# Substitutions in an antibody Fv against an Actinomycetes protein

The target is an unannotated protein, or one domain of it, from an Actinomycetes bacterium.

Target sequence: MRRSVRAGLVAVSMSTVVIAGCGGSSGSDSGSTDGATPPDVVAKGDDALKFDQARYAATAGSVEIELVNSGSQPHSLLIEKVSGFKKLSVSGKGDIDRGTATLEPGTYTIYCDVVGHRGAGMEAKLIIS

Starting heavy and light variable domains: VH: QVQLVQSGAEVKKPGSSVKVSCKASGYTFTDYFINWVRQAPGQGLEWMGEILPKFGNTYYNEKFKAKATITADKSTSTAYMELSSLRSEDTAVYYCARTLDIKVPALAYWGQGTTVTVSS VL: DIQMTQSPSSLSASVGDRVTITCRASQDISNYLNWYQQKPGKAPKLLIYYADKLESGVPSRFSGSGSGTDFTFTISSLQPEDIATYFCQQFSSITLTFGGGTKVEIK

Structure prediction before any mutation:
């Protein structure tokens, strides 16, 4: 299986290297998830409109972030005040999206921008050291 | 062995300010969030905000954002909270507390509390 | 903000009784809930985190359960030293909020 690299997964963008997983690509493009390097942050969104953790942590520099949908509601992941990060989006159960952000040390907020989800509490801290 | 020791009780007039300190020991000060929680007389607990001393970044409860300024001094392992423009309804006990770990916002270690009384 | 409604606001029980306190969230908070004990004149003490995980050194007569919006805290056999006010606290949102507290007294 491959997730479009339209952004992660499948993260992302990068490289893409992504793993295939499954081949077949396209000859391949796209990318996918490659299994060679696990993501630095894995956030799971659920039907309770929450990420699975209130806080995540990773090392500064190039941070690969994966969003997993553990429920049937659509979700997204943005990093507040980090406009260069293309938001991650998942729509159905089991969907995955990946992306990479270059982050300096600090504390960031990640959130979902699907209408009503952030107000329901779909946000978390991302601590980058 | 983790300890948080707060500054002593304060009696203040309306309109003044106060700065409460919270000196940490027994752990690496910069690696854990310090939170501030208030408790008005006979009332429950209200979370005011937090700081991660390593980076100095703060997060505030919007209710207290104009009232409180949270800081940390890494060289003395001390967190501070300054309350401005004090009013009688700011009379409360103010606690500092450290989280269980950087990722778990459960307040596992508490200072003894600082009573601030605002009276004319 | 996520509102936490705690009940009862106070209760009286005999030593050895089972005590149950409930906490209801205004929205689904999964299992992102902690319980604290505050004895008169003292700082709060963490008892339970993630709804049902007992903090180190906390006696096993204390337990918690629930997920979503409805949570329960139980003292299986009340002891004299358990006279305190108990608070729930959610951490599903970045702004932490506490329940109003339950004062537990001995008859």

Every structure and outcome here is computed, and none is measured. Numbering is sequential along each chain and follows no antibody scheme.

The heavy chain lies across the target's strands. Heavy Glu50 forms salt bridges with target Arg55 and Lys125, while heavy Phe33 rests against both and against Ile127. The light chain meets the target's loop from Ala48 to Gln53 and reaches the strand at Glu123. Each variant is built on the working design, the best so far, and compared with it.

## 1. Heavy I102Q

With I102Q in place, the binder is predicted to fall far short of the working design. Heavy Ile102, in CDR-H3, sits against target Ile127, whereas the glutamine variant cannot be placed reliably. A polar amide is probably a poor partner for that hydrocarbon surface, and isoleucine stays.

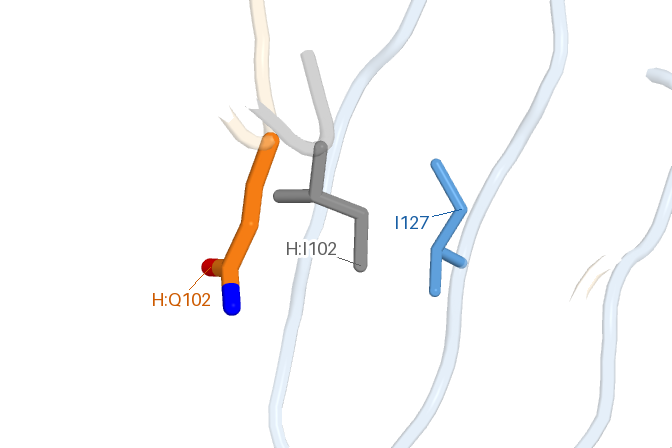
Heavy I102Q overlaid on the earlier pose near target Ile127, with the old side chain gray, the new one orange and target residues blue. Throughout, dashed lines are the polar contacts of just the one model drawn; the text goes by what most predictions agree on, which may be fewer bonds.

## 2. Heavy I102Y

The predicted effect of I102Y on binding is strongly negative. Again no dependable pose emerges. Since both an amide and a large ring fare badly, target Ile127 seems to favor a compact aliphatic neighbor, so isoleucine is retained.

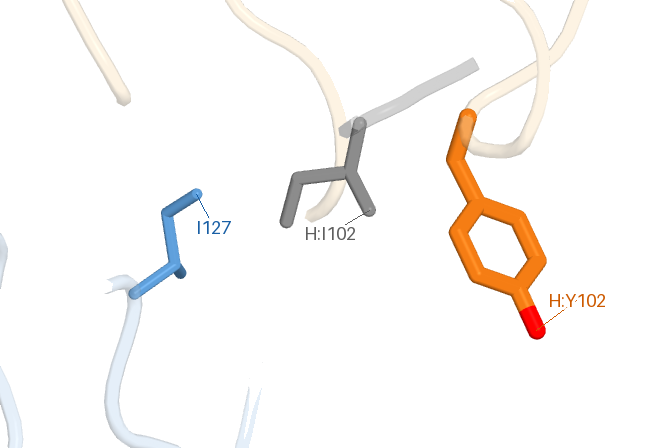
Heavy I102Y overlaid on the earlier pose beside target Ile127.

## 3. Heavy T99D, light S30D and light S93R

Here T99D, S30D and S93R are examined together, and predicted binding is enhanced. Heavy Thr99 only grazes target Arg55, but aspartate forms a salt bridge with it. Neither light serine has a stable contact. Light Asp30 now pairs with target Lys50, and light Arg93 hydrogen-bonds to the Ala48 backbone while lying against Lys50 and Gly121.

Light Gln27 and Tyr32 give up hydrogen bonds to the backbone of target Ala120 and Gln53, respectively. Matching acids to the target's bases plausibly outweighs this, though no single substitution can be credited. All three enter the working design.

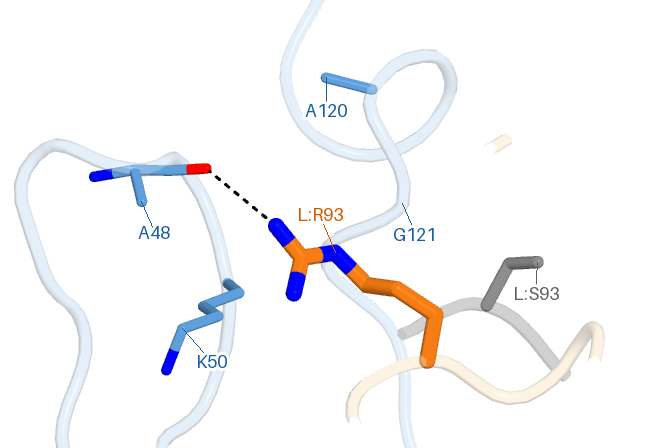
Light S93R with target Ala48, Lys50, Ala120 and Gly121.

## 4. Heavy F55I

In terms of predicted binding, F55I is a long step backward. Heavy Phe55, in CDR-H2, covers target Pro105 and Gly106, while the isoleucine variant has no reliable pose. A flat ring probably fits proline and exposed glycine backbone better than a branched chain does. Phenylalanine stays.

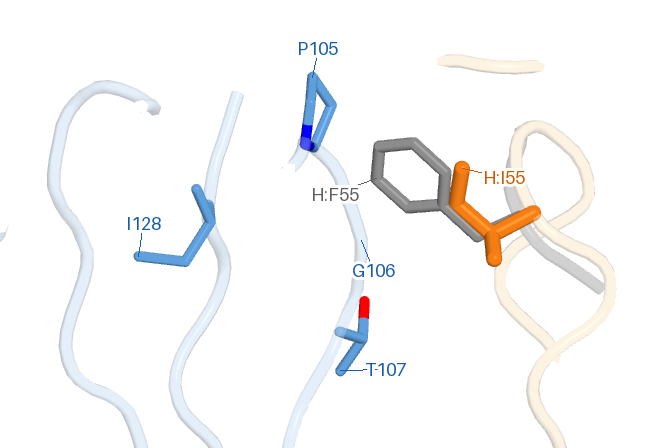
Heavy F55I overlaid on the earlier pose near target Pro105, Gly106 and Thr107.

## 5. Heavy F55L

The F55L variant is predicted to associate less readily than the working design and is set aside. Leucine still reaches target Pro105 and Gly106, but heavy Tyr59 loses a hydrogen bond to target Thr109. Hydrophobicity alone appears insufficient to replace the ring.

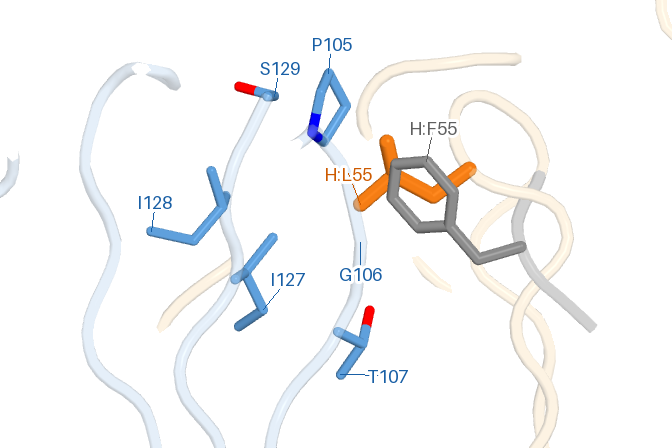
Heavy F55L with target Pro105, Gly106, Thr107 and Ile127.

## 6. Heavy K103D

K103D is modelled as an affinity-reducing change. Heavy Lys103 leans on target Ala57, whereas aspartate leaves it and only brushes Arg55, without a salt bridge. Lysine's long hydrocarbon stem may be what counts here, and it is kept.

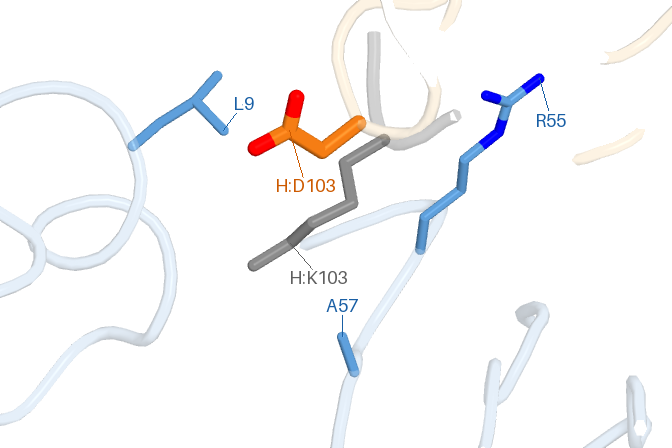
Heavy K103D with target Arg55 and Ala57.

## 7. Light D30E

With D30E in place, the binder underperforms the working design in the prediction. Glutamate preserves the salt bridge to target Lys50 but also lies near the like-charged Asp46. The longer acid may be less well positioned between these charges, so aspartate remains.

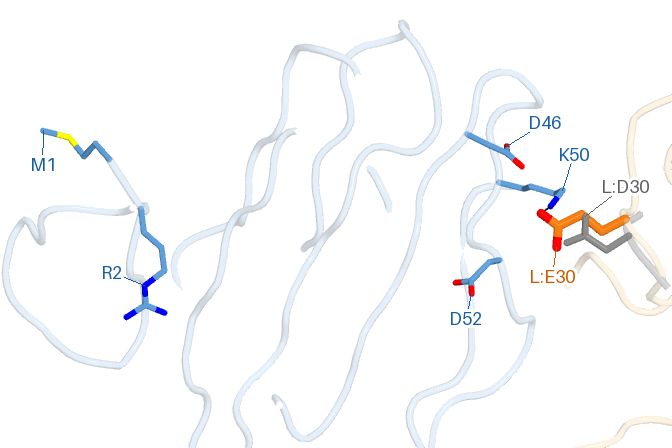
Light D30E with target Asp46, Lys50 and Asp52.

## 8. Heavy F33Y

The computed effect of F33Y on binding is positive. The CDR-H1 ring keeps target Arg55 and Ile127 but loses Lys125. Heavy Asn57 shifts its hydrogen bond from the backbone of target Thr107 to the side chain, and heavy Tyr59 trades Thr107 and Thr109 for a hydrogen bond to Glu123. The added hydroxyl has no evident partner, so the benefit may be indirect. Tyr33 is carried forward.

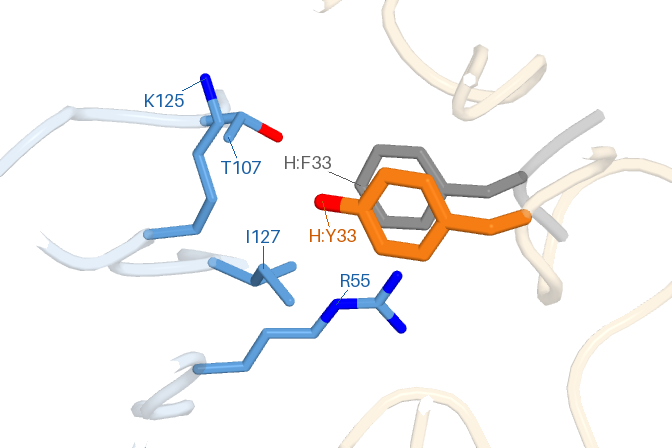
Heavy F33Y with target Arg55, Thr107, Lys125 and Ile127.

## 9. Heavy N57D

Here N57D is examined, and modelled binding is enhanced by it. Aspartate stays against target Thr107 without asparagine's hydrogen bond, and heavy Tyr33 regains target Lys125. The contacts do not clearly explain the gain, although negative charge may suit this basic neighborhood. Asp57 joins the working design.

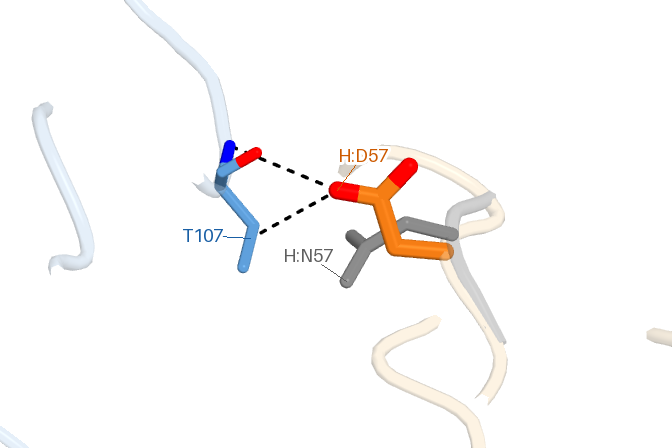
Heavy N57D beside target Thr107.

## 10. Heavy P105Y

For predicted binding, P105Y is a step backward. Like the CDR-H3 proline, tyrosine lies against target Arg55, and it adds a hydrogen bond there, but heavy Tyr33 loses target Lys125. The bulky ring may disturb neighboring contacts by more than the new bond repays. It is not adopted.

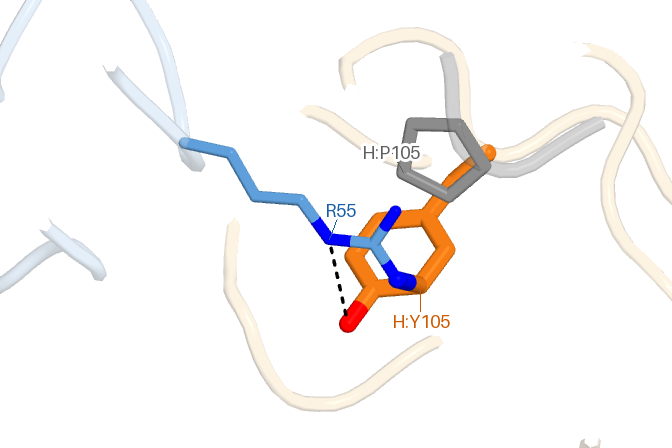
Heavy P105Y beside target Arg55, with the earlier binder overlaid on the new pose.

## 11. Light R93Y and light I94K

The variant with R93Y and I94K is expected to associate far less readily than the working design. At light 93, tyrosine keeps target Gly121 and reaches Glu123, but gives up arginine's contacts with Ala48 and Lys50. Light Ile94 lies along target Glu123, Ala124 and Lys125, whereas lysine hardly meets Glu123. Heavy Tyr33 also loses Lys125 and Ile127, suggesting that the disruption spreads beyond CDR-L3. The two effects cannot be separated, and both substitutions are dropped.

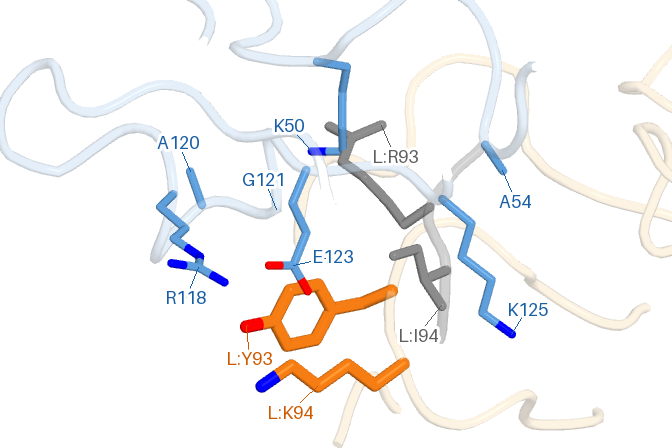
Light R93Y and I94K with target Lys50, Gly121, Glu123 and Lys125.

## 12. Light D30W

D30W is predicted to reduce affinity sharply. Light Asp30 bridges to target Lys50, despite itself now lying near Asp46. Tryptophan replaces that bridge with a hydrogen bond to the Ala48 backbone and contact with Ala48, Lys50 and Gly121. Meanwhile heavy Tyr33 loses target Lys125 and Ile127, and heavy Asp57 loses Thr107. The large ring seems to shift the binder at the heavy chain's expense, so aspartate stays.

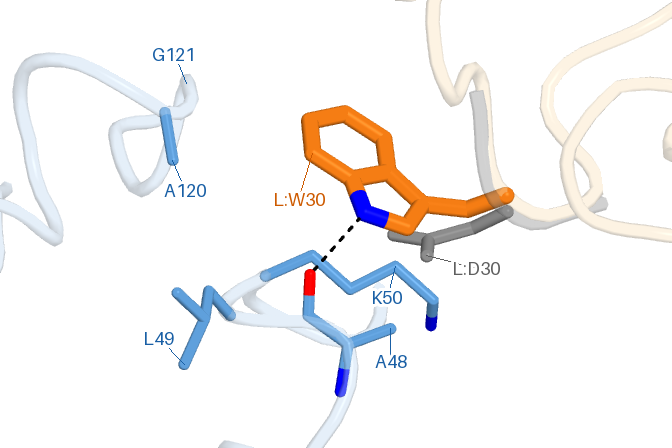
Light D30W with target Ala48, Lys50 and Gly121, and the earlier binder overlaid on the new pose.

## 13. Heavy F55L

With F55L in place, now alongside heavy Tyr33 and Asp57, the binder is predicted to underperform the working design by a wide margin. Leucine holds target Gly106 but lets go of Pro105, and heavy Tyr33 loses target Lys125. This strengthens the inference that the patch needs a broad ring, and Phe55 is retained.

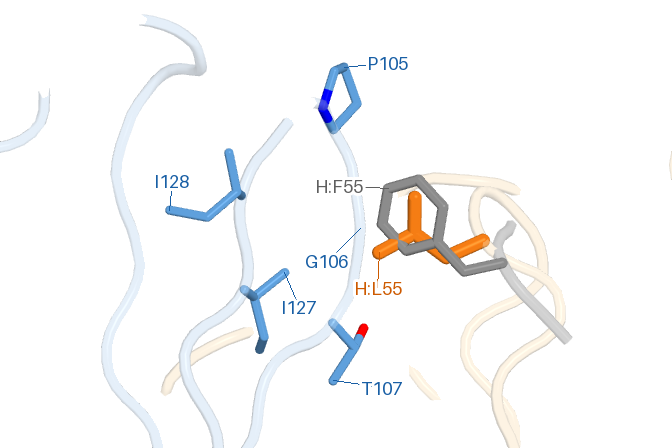
Heavy F55L with target Pro105, Gly106, Thr107 and Ile128.

## 14. Light S92Y

The modelled effect of S92Y on binding is severely negative. Light Ser92 only skims target Lys50, Phe51 and Ala54, and the tyrosine variant yields no trustworthy pose. There may simply be no room for a ring so close to the target's loop. Serine stays.

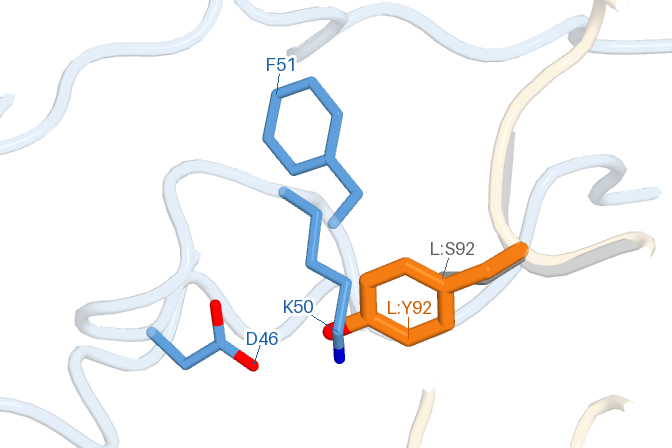
Light S92Y overlaid on the earlier pose near target Asp46, Lys50 and Phe51.

## 15. Heavy Y59L and heavy P105N

Here Y59L and P105N are examined together, and computed binding is enhanced. Heavy Tyr59 hydrogen-bonds to target Glu123 and rests on Lys125, whereas leucine retains only a glancing contact with Lys125. Heavy Asn105 lies against target Arg55, as proline does.

Target Lys125 loses heavy Tyr33 and Glu50, and light Arg93 loses its hydrogen bond to target Ala48. These losses do not explain a gain, though Lys125 now forms a salt bridge with heavy Asp57, which may compensate. Both substitutions are carried forward, with neither tested alone.

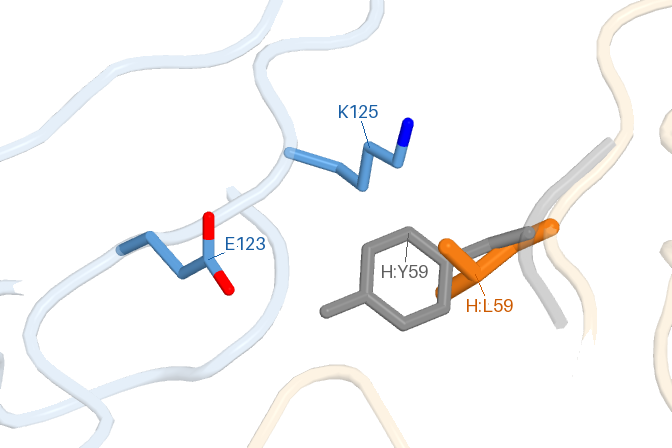
Heavy Y59L with target Glu123 and Lys125.

## 16. Heavy D57N and heavy L59I

In terms of predicted binding, D57N with L59I is a major step backward. Heavy Asp57 touches target Thr107 and pairs with Lys125, which heavy Leu59 just reaches, but the new variant cannot be positioned with confidence. Removing the charge is a plausible cause, consistent with the earlier gain from N57D, though isoleucine may contribute. Neither is kept.

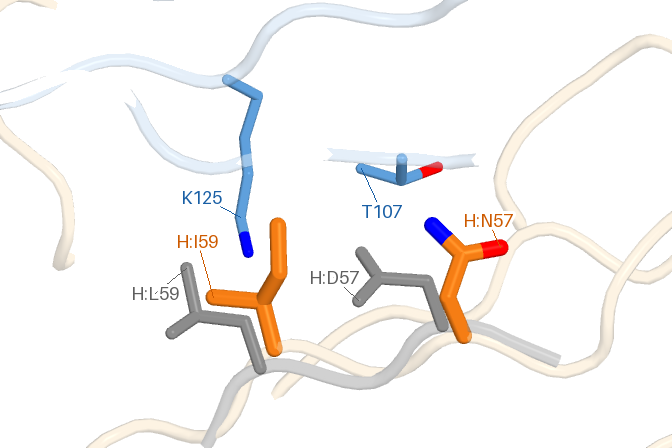
Heavy D57N and L59I overlaid on the earlier pose near target Thr107 and Lys125.

## The final design

The best design is variant 15, carrying heavy F33Y, N57D, Y59L, T99D and P105N with light S30D and S93R. It is predicted to bind far better than the starting design, and its interface is modelled with confidence.

Final sequences: VH: QVQLVQSGAEVKKPGSSVKVSCKASGYTFTDYYINWVRQAPGQGLEWMGEILPKFGDTLYNEKFKAKATITADKSTSTAYMELSSLRSEDTAVYYCARDLDIKVNALAYWGQGTTVTVSS VL: DIQMTQSPSSLSASVGDRVTITCRASQDIDNYLNWYQQKPGKAPKLLIYYADKLESGVPSRFSGSGSGTDFTFTISSLQPEDIATYFCQQFSRITLTFGGGTKVEIK

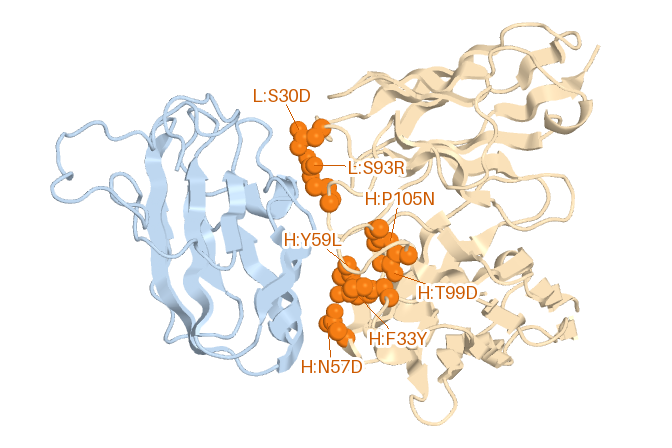
The whole final complex, with the target pale blue, the binder pale orange and side chains that differ from the start as orange spheres.

## What this target wants from a binder

The predictions favor acids facing the target's basic residues: heavy Glu50 and Asp99 at Arg55, heavy Asp57 at Lys125, and light Asp30 at Lys50, where aspartate beats glutamate.

Around these charges, they favor closely fitted side chains: tyrosine at heavy 33 over target Arg55 and Ile127, phenylalanine at heavy 55 over Pro105 and Gly106, isoleucine at heavy 102 against Ile127, and long-stemmed lysine at heavy 103 along Tyr56 and Ala57. Light Arg93 and Ile94 cover target Gly121, Glu123 and Ala124, though their individual worth is unresolved, as is that of heavy Leu59 and Asn105.

The models disfavor aliphatic replacements at heavy 55, glutamine at heavy 102, aspartate at heavy 103, and large rings at heavy 102, heavy 105, light 30 or light 92. Extra local contacts can accompany weaker predicted binding when the heavy chain's hold on the target's strands loosens.